The starting design was a 93-residue minibinder of three helices, modelled against a DUF5329 domain-containing protein from Pontibacter. Structures and binding effects here were inferred by computation, and none was observed experimentally.

Target sequence: MKAYVLLNLTLCAAIISAQDCFAQANTLAITEISANQLSEDQKVAHLIQVVSKMEGAMFIRNGSEHSCRQAAEHLESKWEKHRNNVKTAQGFIEELASRSGLTGEPYKIRFADGSIKTTNEVLLLELKQLEQK

Starting binder sequence: SREARRLRRMIRDTEDQIREVERIRRWALREARESGGAERERYEFIAAVQQFIINSLKLLREELREVLAAGVDREEYLLASATFKLAMLLFSD

Predicted complex (target, then binder):
């Protein structure tokens, strides 16, 4: 491998690592359901299913609109790719489902009535409701 | 060979990712033109980061092509494959 290819990829990794350091500072959840324990995998599957059923909503990533099916597939792909580093439903929301890793732009949902919410706030509310049952 | 087939797929995947990052760069530049002040500077920075990613992916594409053309040496294949996997992990949205 040519030294300049390795050097360039090393610089990319350093830039991404700096972003990870910043994102890592935003981590933490101290929430547990003591009466009925749900696995974190089951919670993530539920959140993805909720997204898949938001018919009429458009999911906005980096200026492109996507259907609820496309959005669910995208989130499932990110979850599968990052399972070694992201273990909890809270982490799934904060690290994978809230903003673009390429641009830092928040993911958003435009509902049929025209209202717009961030994917972060919608999924955090859903998770809170799931864990209070 | 299986390695040659895998290299051709890696090249295709790299090309697909280049096209996607190019679309994001164009979108960021459009947002910058419709913005002013700090917001414009933010979108210009986003576009600059995408260009750096594009340049890096183009270098990876050329390395994958060189390994394929050179008759797929095992050590070069393993390194190129690892580099490709890291790039897809870092640059997938």
């Amino acid at each position: 491998m040519k030294a300049y290819v390795l050097l360039n990829l090393t610089l990319c990794a350093a830039i991404i690592s700096a972003q990870d350091c910043f994102a890592q500072a935003n981590t933490l959840a101290i929430t547990e359901i003591s009466a009925n324990q749900l696995s974190e995998d089951q919670k993530v599957a539920h959140l993805i299913q909720v997204v898949s059923k938001m018919e009429g909503a458009m999911f906005i990533r980096n200026g492109s609109e996507h259907s609820c099916r496309q959005a669910a597939e995208h989130l499932e792909s990110k979850w599968e790719k990052h399972r070694n580093n992201v273990k909890t439903a809270q982490g799934f929301i904060e690290e994978l489902a809230s903003r673009s890793g390429l641009t830092g732009e928040p993911y958003k949902i435009r509902f049929a009535d025209g209202s717009i919410k961030t994917t972060n706030e919608v999924l955090l509310l859903e998770l809170k409701q799931l864990e209070q049952k | 060979s299986r390695e040659a087939r895998r290299l051709r797929r890696m090249i295709r995947d790299t090309e697909d990712q280049i096209r996607e990052v190019e679309r994001i760069r164009r979108w960021a530049l459009r947002e910058a033109r419709e913005s002013g002040g700090a917001e414009r500077e933010r979108y210009e920075f986003i576009a600059a980061v995408q260009q750096f990613i594009i340049n890096s992916l183009k270098l990876l594409r050329e390395e994958l092509r060189e390994v394929l053309a050179a008759g797929v040496d095992r050590e070069e294949y393993l390194l190129a494959s690892a580099t490709f996997k890291l790039a897809m992990l870092l640059f997938s949205d």

On the binder's first helix, Ile24 lay against target Asn62, and Trp27 covered target Asn62, Gly63 and Glu105. From the second helix, Arg42, Ile46 and Gln50 met a target loop at Glu105, Thr103 and Leu102, respectively. The rest of that helix and parts of the third ran along the target's N-terminal stretch. The binder ended in Asp93, which hydrogen-bonded to target Asn62, His74, Ser100, Gly101 and Tyr107. Each round mutated the best design so far, called the template.

In round 1, S56Q made the binder superior to the starting design in predicted binding. Ser56, on the second helix, had hydrogen-bonded to target Asn8. Glutamine kept that bond and also rested against Asn8, so its longer side chain may have fitted the gap better. Binder Leu59, Glu66 and Thr83 lost contacts with target Asn8, Lys2 and Met1, respectively, but the variant became the template.

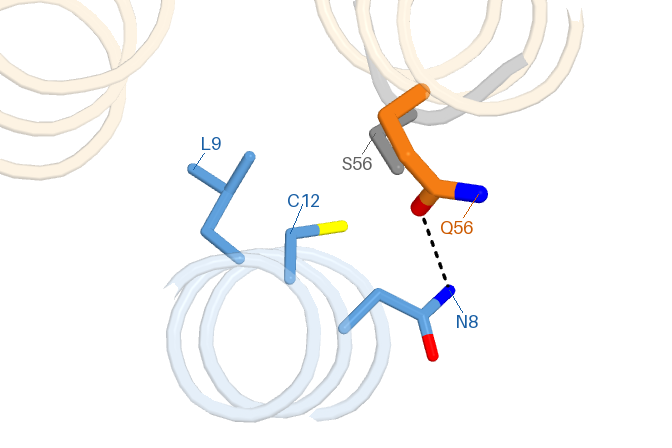
S56Q beside target Asn8, Leu9 and Cys12, with the old side chain gray, the new one orange and target residues blue. These views use one predicted model apiece and draw its polar contacts as dashes; some don't hold up in repeat predictions, and the text doesn't count them.

Round 2 tried D13E, with no effect on affinity expected. Neither aspartate nor glutamate at this first-helix position held a steady contact with the target, and the swap preserved the negative charge. The template kept Asp13.

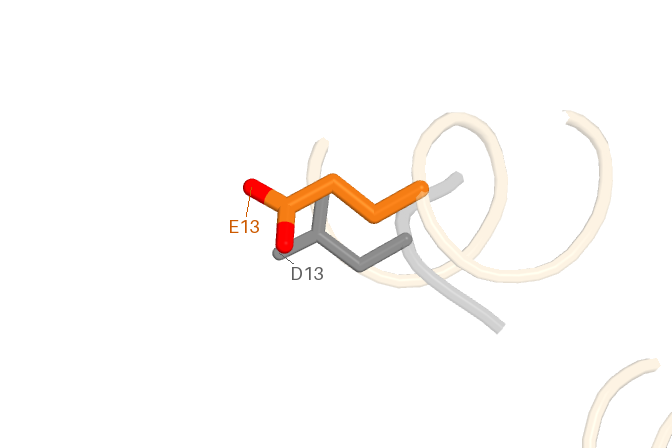
D13E, with no target residue near enough to be drawn.

With W27D and I46Q in round 3, binding was expected to fall far below that of the template. The variant could not be placed reliably on the target. Binder Trp27 had lain across target Asn62, Gly63 and Glu105, and binder Ile46 against target Thr103 and Glu105. Both nonpolar surfaces were replaced by polar groups, and the new aspartate may also have repelled Glu105, although this round could not separate the two mutations.

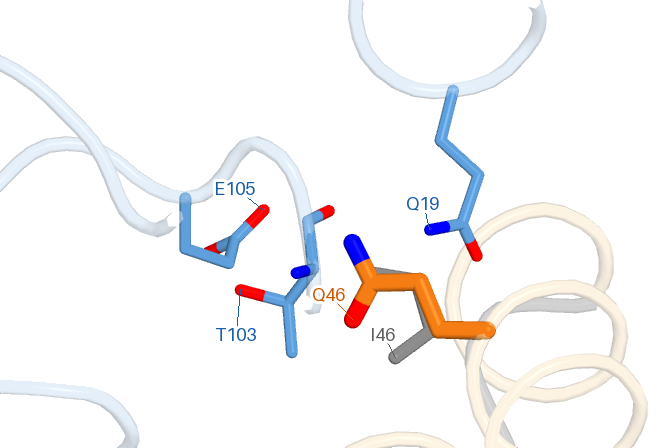
I46Q laid onto the earlier design's pose, with target Gln19, Thr103 and Glu105.

F45T, in round 4, appeared to have no real effect on predicted binding. Phe45 on the second helix had leaned on target Gln19, whereas the smaller threonine made no lasting contact. That ring contact therefore seemed dispensable, though the template stayed as it was.

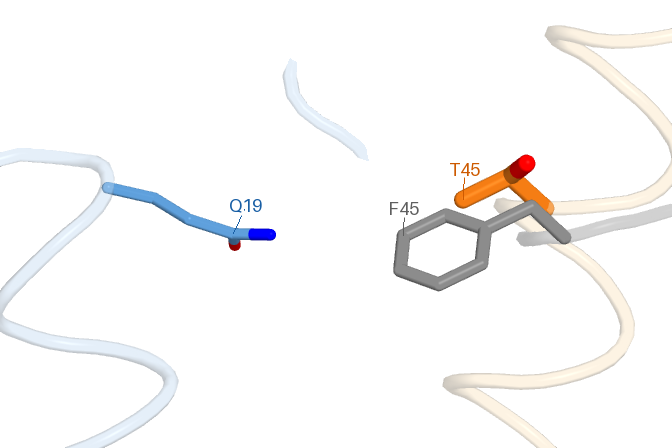
F45T next to target Gln19.

Against the template, the pairing of F45T and I46Q in round 5 likely lost on predicted binding. Binder Thr45 again had no steady partner, while Gln46 exchanged the isoleucine's packing for hydrogen bonds to target Glu105 and the backbone of Thr103. Since F45T alone had been neutral, I46Q was the probable cause. Polar groups must give up water to bond with each other, so the new bonds may have been worth less than the nonpolar cover they replaced.

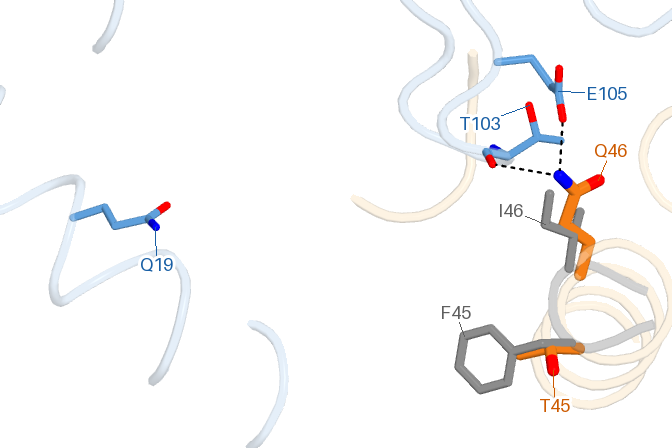
I46Q and F45T with target Gln19, Thr103 and Glu105.

The F52N and D93G mutant of round 6 looked like a step backward in the predictions. Phe52 on the second helix had sat against target Cys12 and Ile15, which asparagine only grazed. At the binder's tip, glycine made backbone hydrogen bonds to target Ser100 and Tyr107 but lacked the aspartate's links to Asn62, His74 and Gly101. Either loss could have accounted for the result.

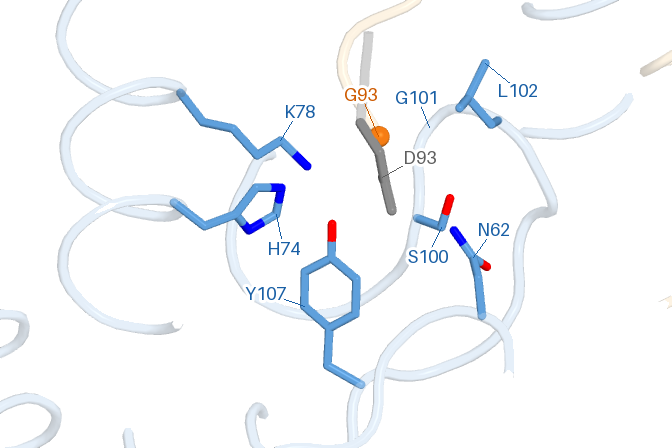
D93G among target Asn62, His74, Lys78, Ser100, Gly101, Leu102 and Tyr107.

In round 7, I24M made the binder far inferior to the template in modelled binding. Methionine kept this first-helix position's contact with target Asn62 and also reached Leu102, while binder Arg23 gained a hydrogen bond to target Ser64. These contacts did not explain the drop. Possibly the site suited the compact, beta-branched shape of isoleucine better than a long, flexible chain.

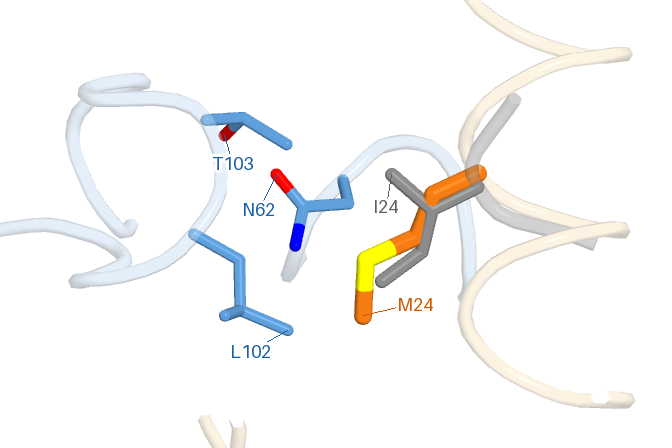
I24M with target Asn62, Leu102 and Thr103.

Round 8 combined W27E and Q56R, and the computed effect on affinity was strongly detrimental. No dependable bound arrangement emerged. The binder gave up both the indole ring that had covered target Asn62, Gly63 and Glu105 and the glutamine that had engaged target Asn8. As in round 3, an acid at position 27 may have been unwelcome near Glu105, but the bulky, charged arginine could also have contributed.

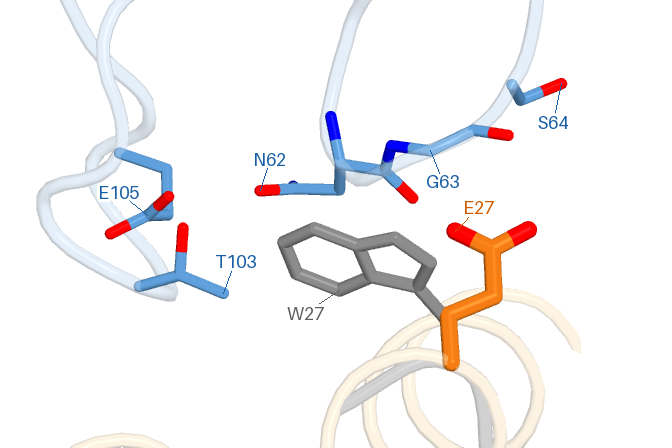
W27E laid onto the earlier design's pose, with target Asn62, Gly63, Ser64, Thr103 and Glu105.

Once Q17M was introduced in round 9, binding was expected to decrease relative to the template. Gln17 on the first helix had only brushed target Leu102, and methionine found no steady partner. Elsewhere, binder Phe91 gained contact with Leu102. Binder Asp93 gained a salt bridge to target Arg61, lost its bond to Gly101 and its packing against Ser100, and held Tyr107 through its backbone instead of its side chain. The cost may thus have been indirect, arising from a rearranged tip.

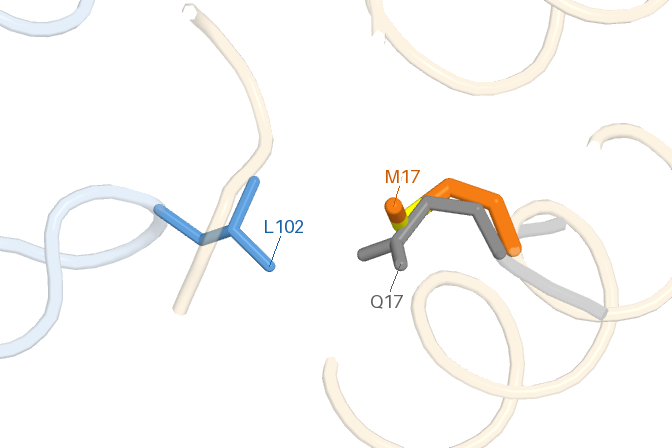
Q17M near target Leu102.

F52V and D93Q, tried together in round 10, appeared to impair predicted binding. Binder Val52 did not keep the phenylalanine's contacts with target Cys12 and Ile15. Binder Gln93 bonded to target Arg61 and, through its backbone, to Ser100 and Tyr107, but let go of Asn62, His74 and Gly101. New links from binder Glu63 to target Tyr4 and binder Glu66 to target Lys2 apparently did not compensate. The share of each mutation remained unknown.

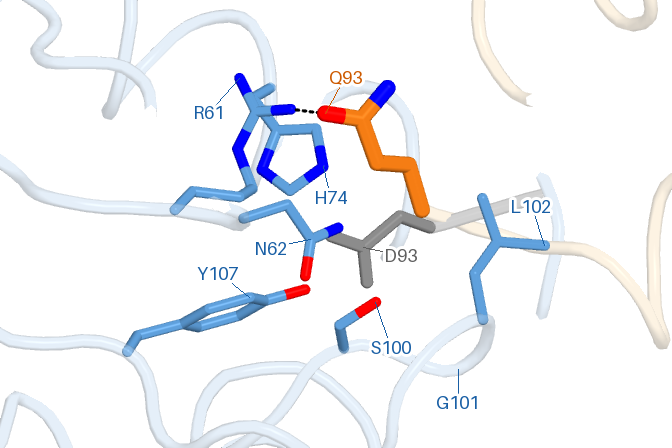
D93Q among target Arg61, Asn62, His74, Ser100, Gly101, Leu102 and Tyr107.

Against the template, D93S in round 11 was predicted to lose heavily on binding. Serine was left touching target Leu102, with a backbone hydrogen bond to Tyr107, and the bonds to Asn62, His74, Ser100 and Gly101 were gone. Binder Ile46 also slipped off target Glu105, although binder Arg23 gained a bond to target Ser64. This round isolated position 93 and suggested that a small hydroxyl could not stand in for a carboxylate, which accepts hydrogen bonds from several directions.

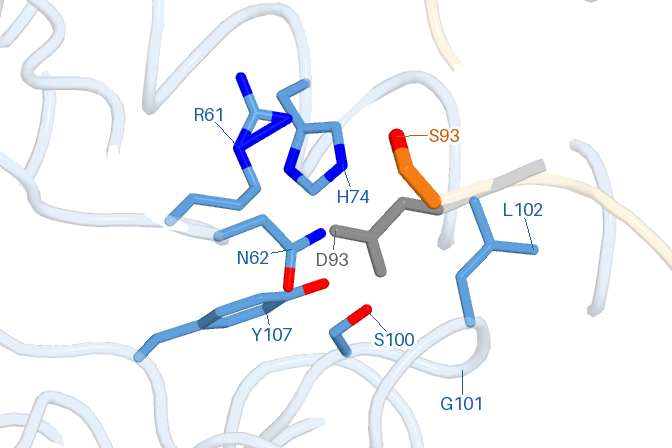
D93S with target Arg61, Asn62, His74, Ser100, Gly101, Leu102 and Tyr107.

The I24L mutant of round 12 looked like a large step backward in computed binding. Binder Ile24 had rested on target Asn62, but the leucine variant had no trustworthy placement from which to read contacts. Leucine matches isoleucine in size but, like methionine, lacks a branch at the beta carbon. Together with round 7, this suggested that shape mattered here beyond hydrophobicity.

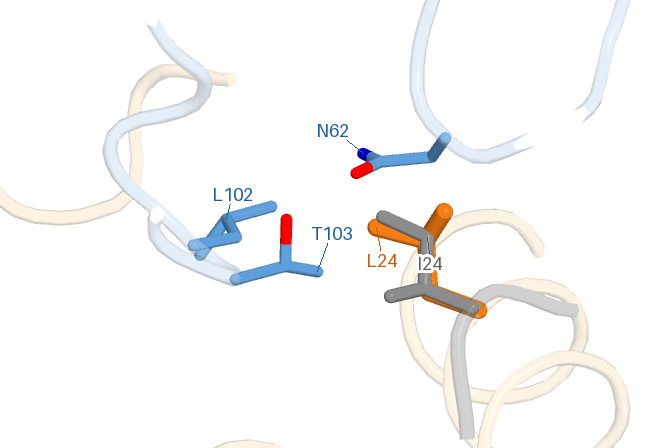
I24L laid onto the earlier design's pose, with target Asn62, Leu102 and Thr103.

In round 13, T83Y with D93T made the binder inferior to the template in predicted binding. Thr83 on the third helix had skimmed target Val5, Leu6 and Leu9, and tyrosine settled against Met1 and Leu6. Binder Thr93 bonded to target Arg61 and His74, and through its backbone to Ser100 and Tyr107, but lost Asn62 and Gly101. Nearby, binder Phe91 met target Leu102, and binder Ser92 formed backbone bonds with Gly101 and Leu102. Given round 11, the missing aspartate plausibly outweighed these gains, though T83Y was never tested alone.

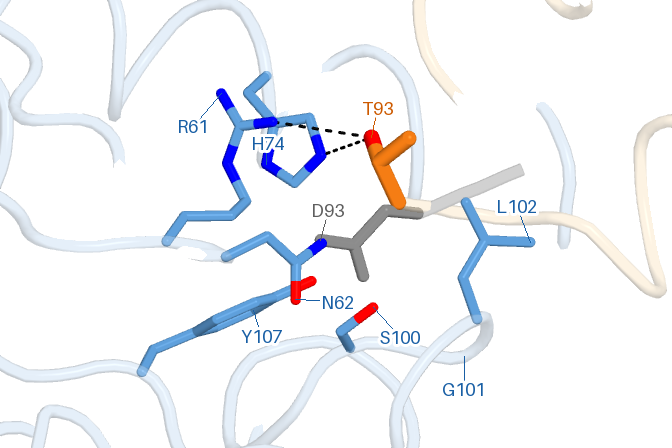
D93T among target Arg61, Asn62, His74, Ser100, Gly101, Leu102 and Tyr107.

Round 14 paired V67Y with L79D, and the expected effect on affinity was severely detrimental. Val67 on the second helix had been in marginal contact with target Lys2, and Leu79 on the third had packed against it. The variant's position on the target was too uncertain to interpret. A bulky ring and a new charge in place of aliphatic residues might have disturbed this contact or the binder's own helix packing, and neither mutation could be singled out.

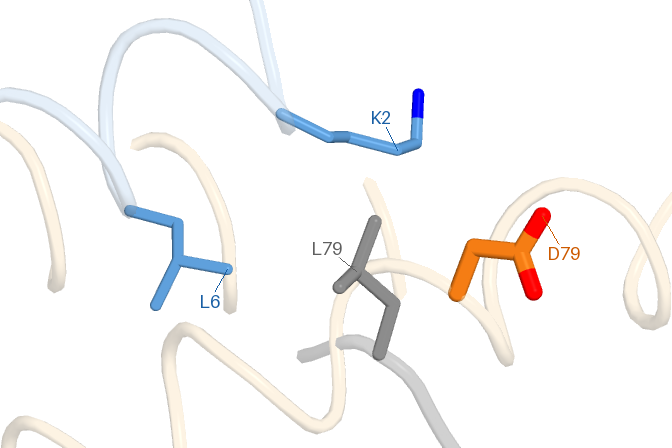
L79D laid onto the earlier design's pose, with target Lys2 and Leu6.

With E39R and E63Y in round 15, binding was expected to increase relative to the template. Both lay on the second helix. Position 39 had no steady target contact before or after, and Tyr63 gave up the glutamate's salt bridge to target Lys2 without replacing it, so their own contacts did not explain the gain. Binder Tyr43, however, now lay against target Glu105. Reversing the charge one helical turn from Tyr43 may have eased the approach to that acidic residue, but neither mutation was isolated. Both joined S56Q in the template.

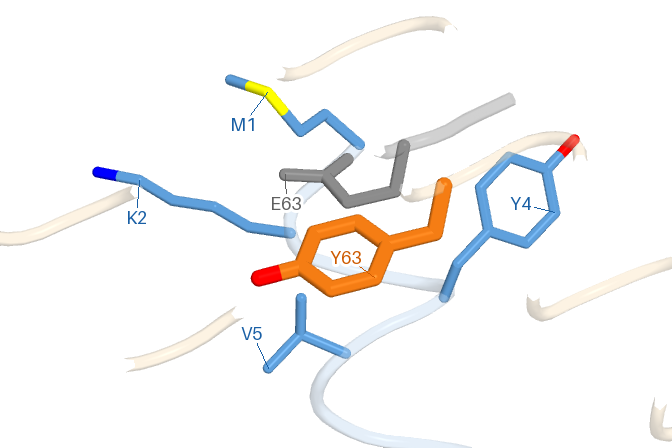
E63Y with target Met1, Lys2, Tyr4 and Val5.

Q17N, in round 16, appeared to leave predicted binding about level with the new template. The shorter amide lost a glancing contact with target Leu102, and binder Ser92 gained a hydrogen bond to target Lys81. Compared with methionine in round 9, a polar residue seemed easier to accommodate here. The mutation was not carried forward.

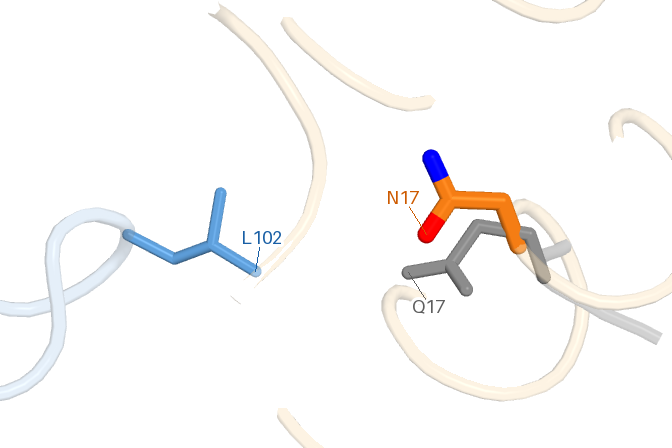
Q17N near target Leu102.

The best design overall was the round 15 variant, which carried E39R, S56Q and E63Y. It was predicted to bind far better than the starting design, and its interface was modelled with confidence.

Final binder sequence: SREARRLRRMIRDTEDQIREVERIRRWALREARESGGARRERYEFIAAVQQFIINQLKLLREYLREVLAAGVDREEYLLASATFKLAMLLFSD

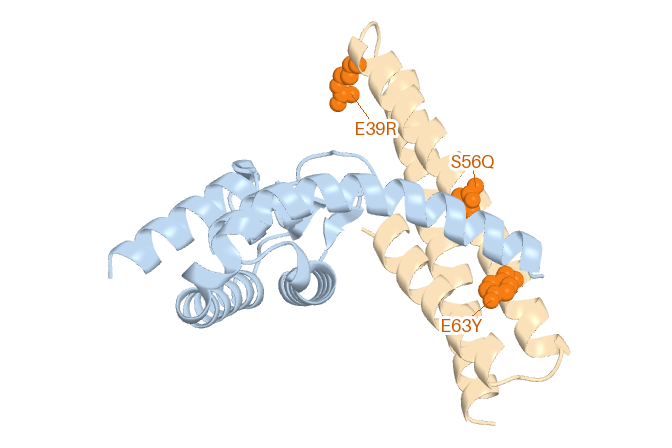
The whole final complex, with the target pale blue, the binder pale orange and side chains that differ from the start as orange spheres.

Overall, the predictions favored a binder that gripped the target loops around Asn62 and from Ser100 to Tyr107. They favored aspartate at binder position 93, where it linked both loops and, in the final design, formed a salt bridge with target Lys78. They also favored isoleucine at 24, a nonpolar side chain such as isoleucine at 46 and, on the evidence of paired mutations only, tryptophan at 27. Around these, binder Arg42 and Tyr43 engaged target Glu105, while binder Arg23 and Gln50 bonded to the backbones of target Asn62 and Leu102. Binder Leu86, Leu89 and Leu90 supplied nonpolar packing against the target's helices.

Glutamine was preferred to serine at binder position 56, although its contact with target Asn8 was absent from the final interface, and Arg39 with Tyr63 was preferred to the original glutamates. Positions 13 and 45 tolerated the swaps tried. The predictions argued against replacing Asp93 with a neutral residue, exchanging Ile24 even for leucine or methionine, and placing glutamine at 46 or methionine at 17. Less certainly, they disfavored acids at 27, smaller residues at 52, and Tyr67 combined with Asp79.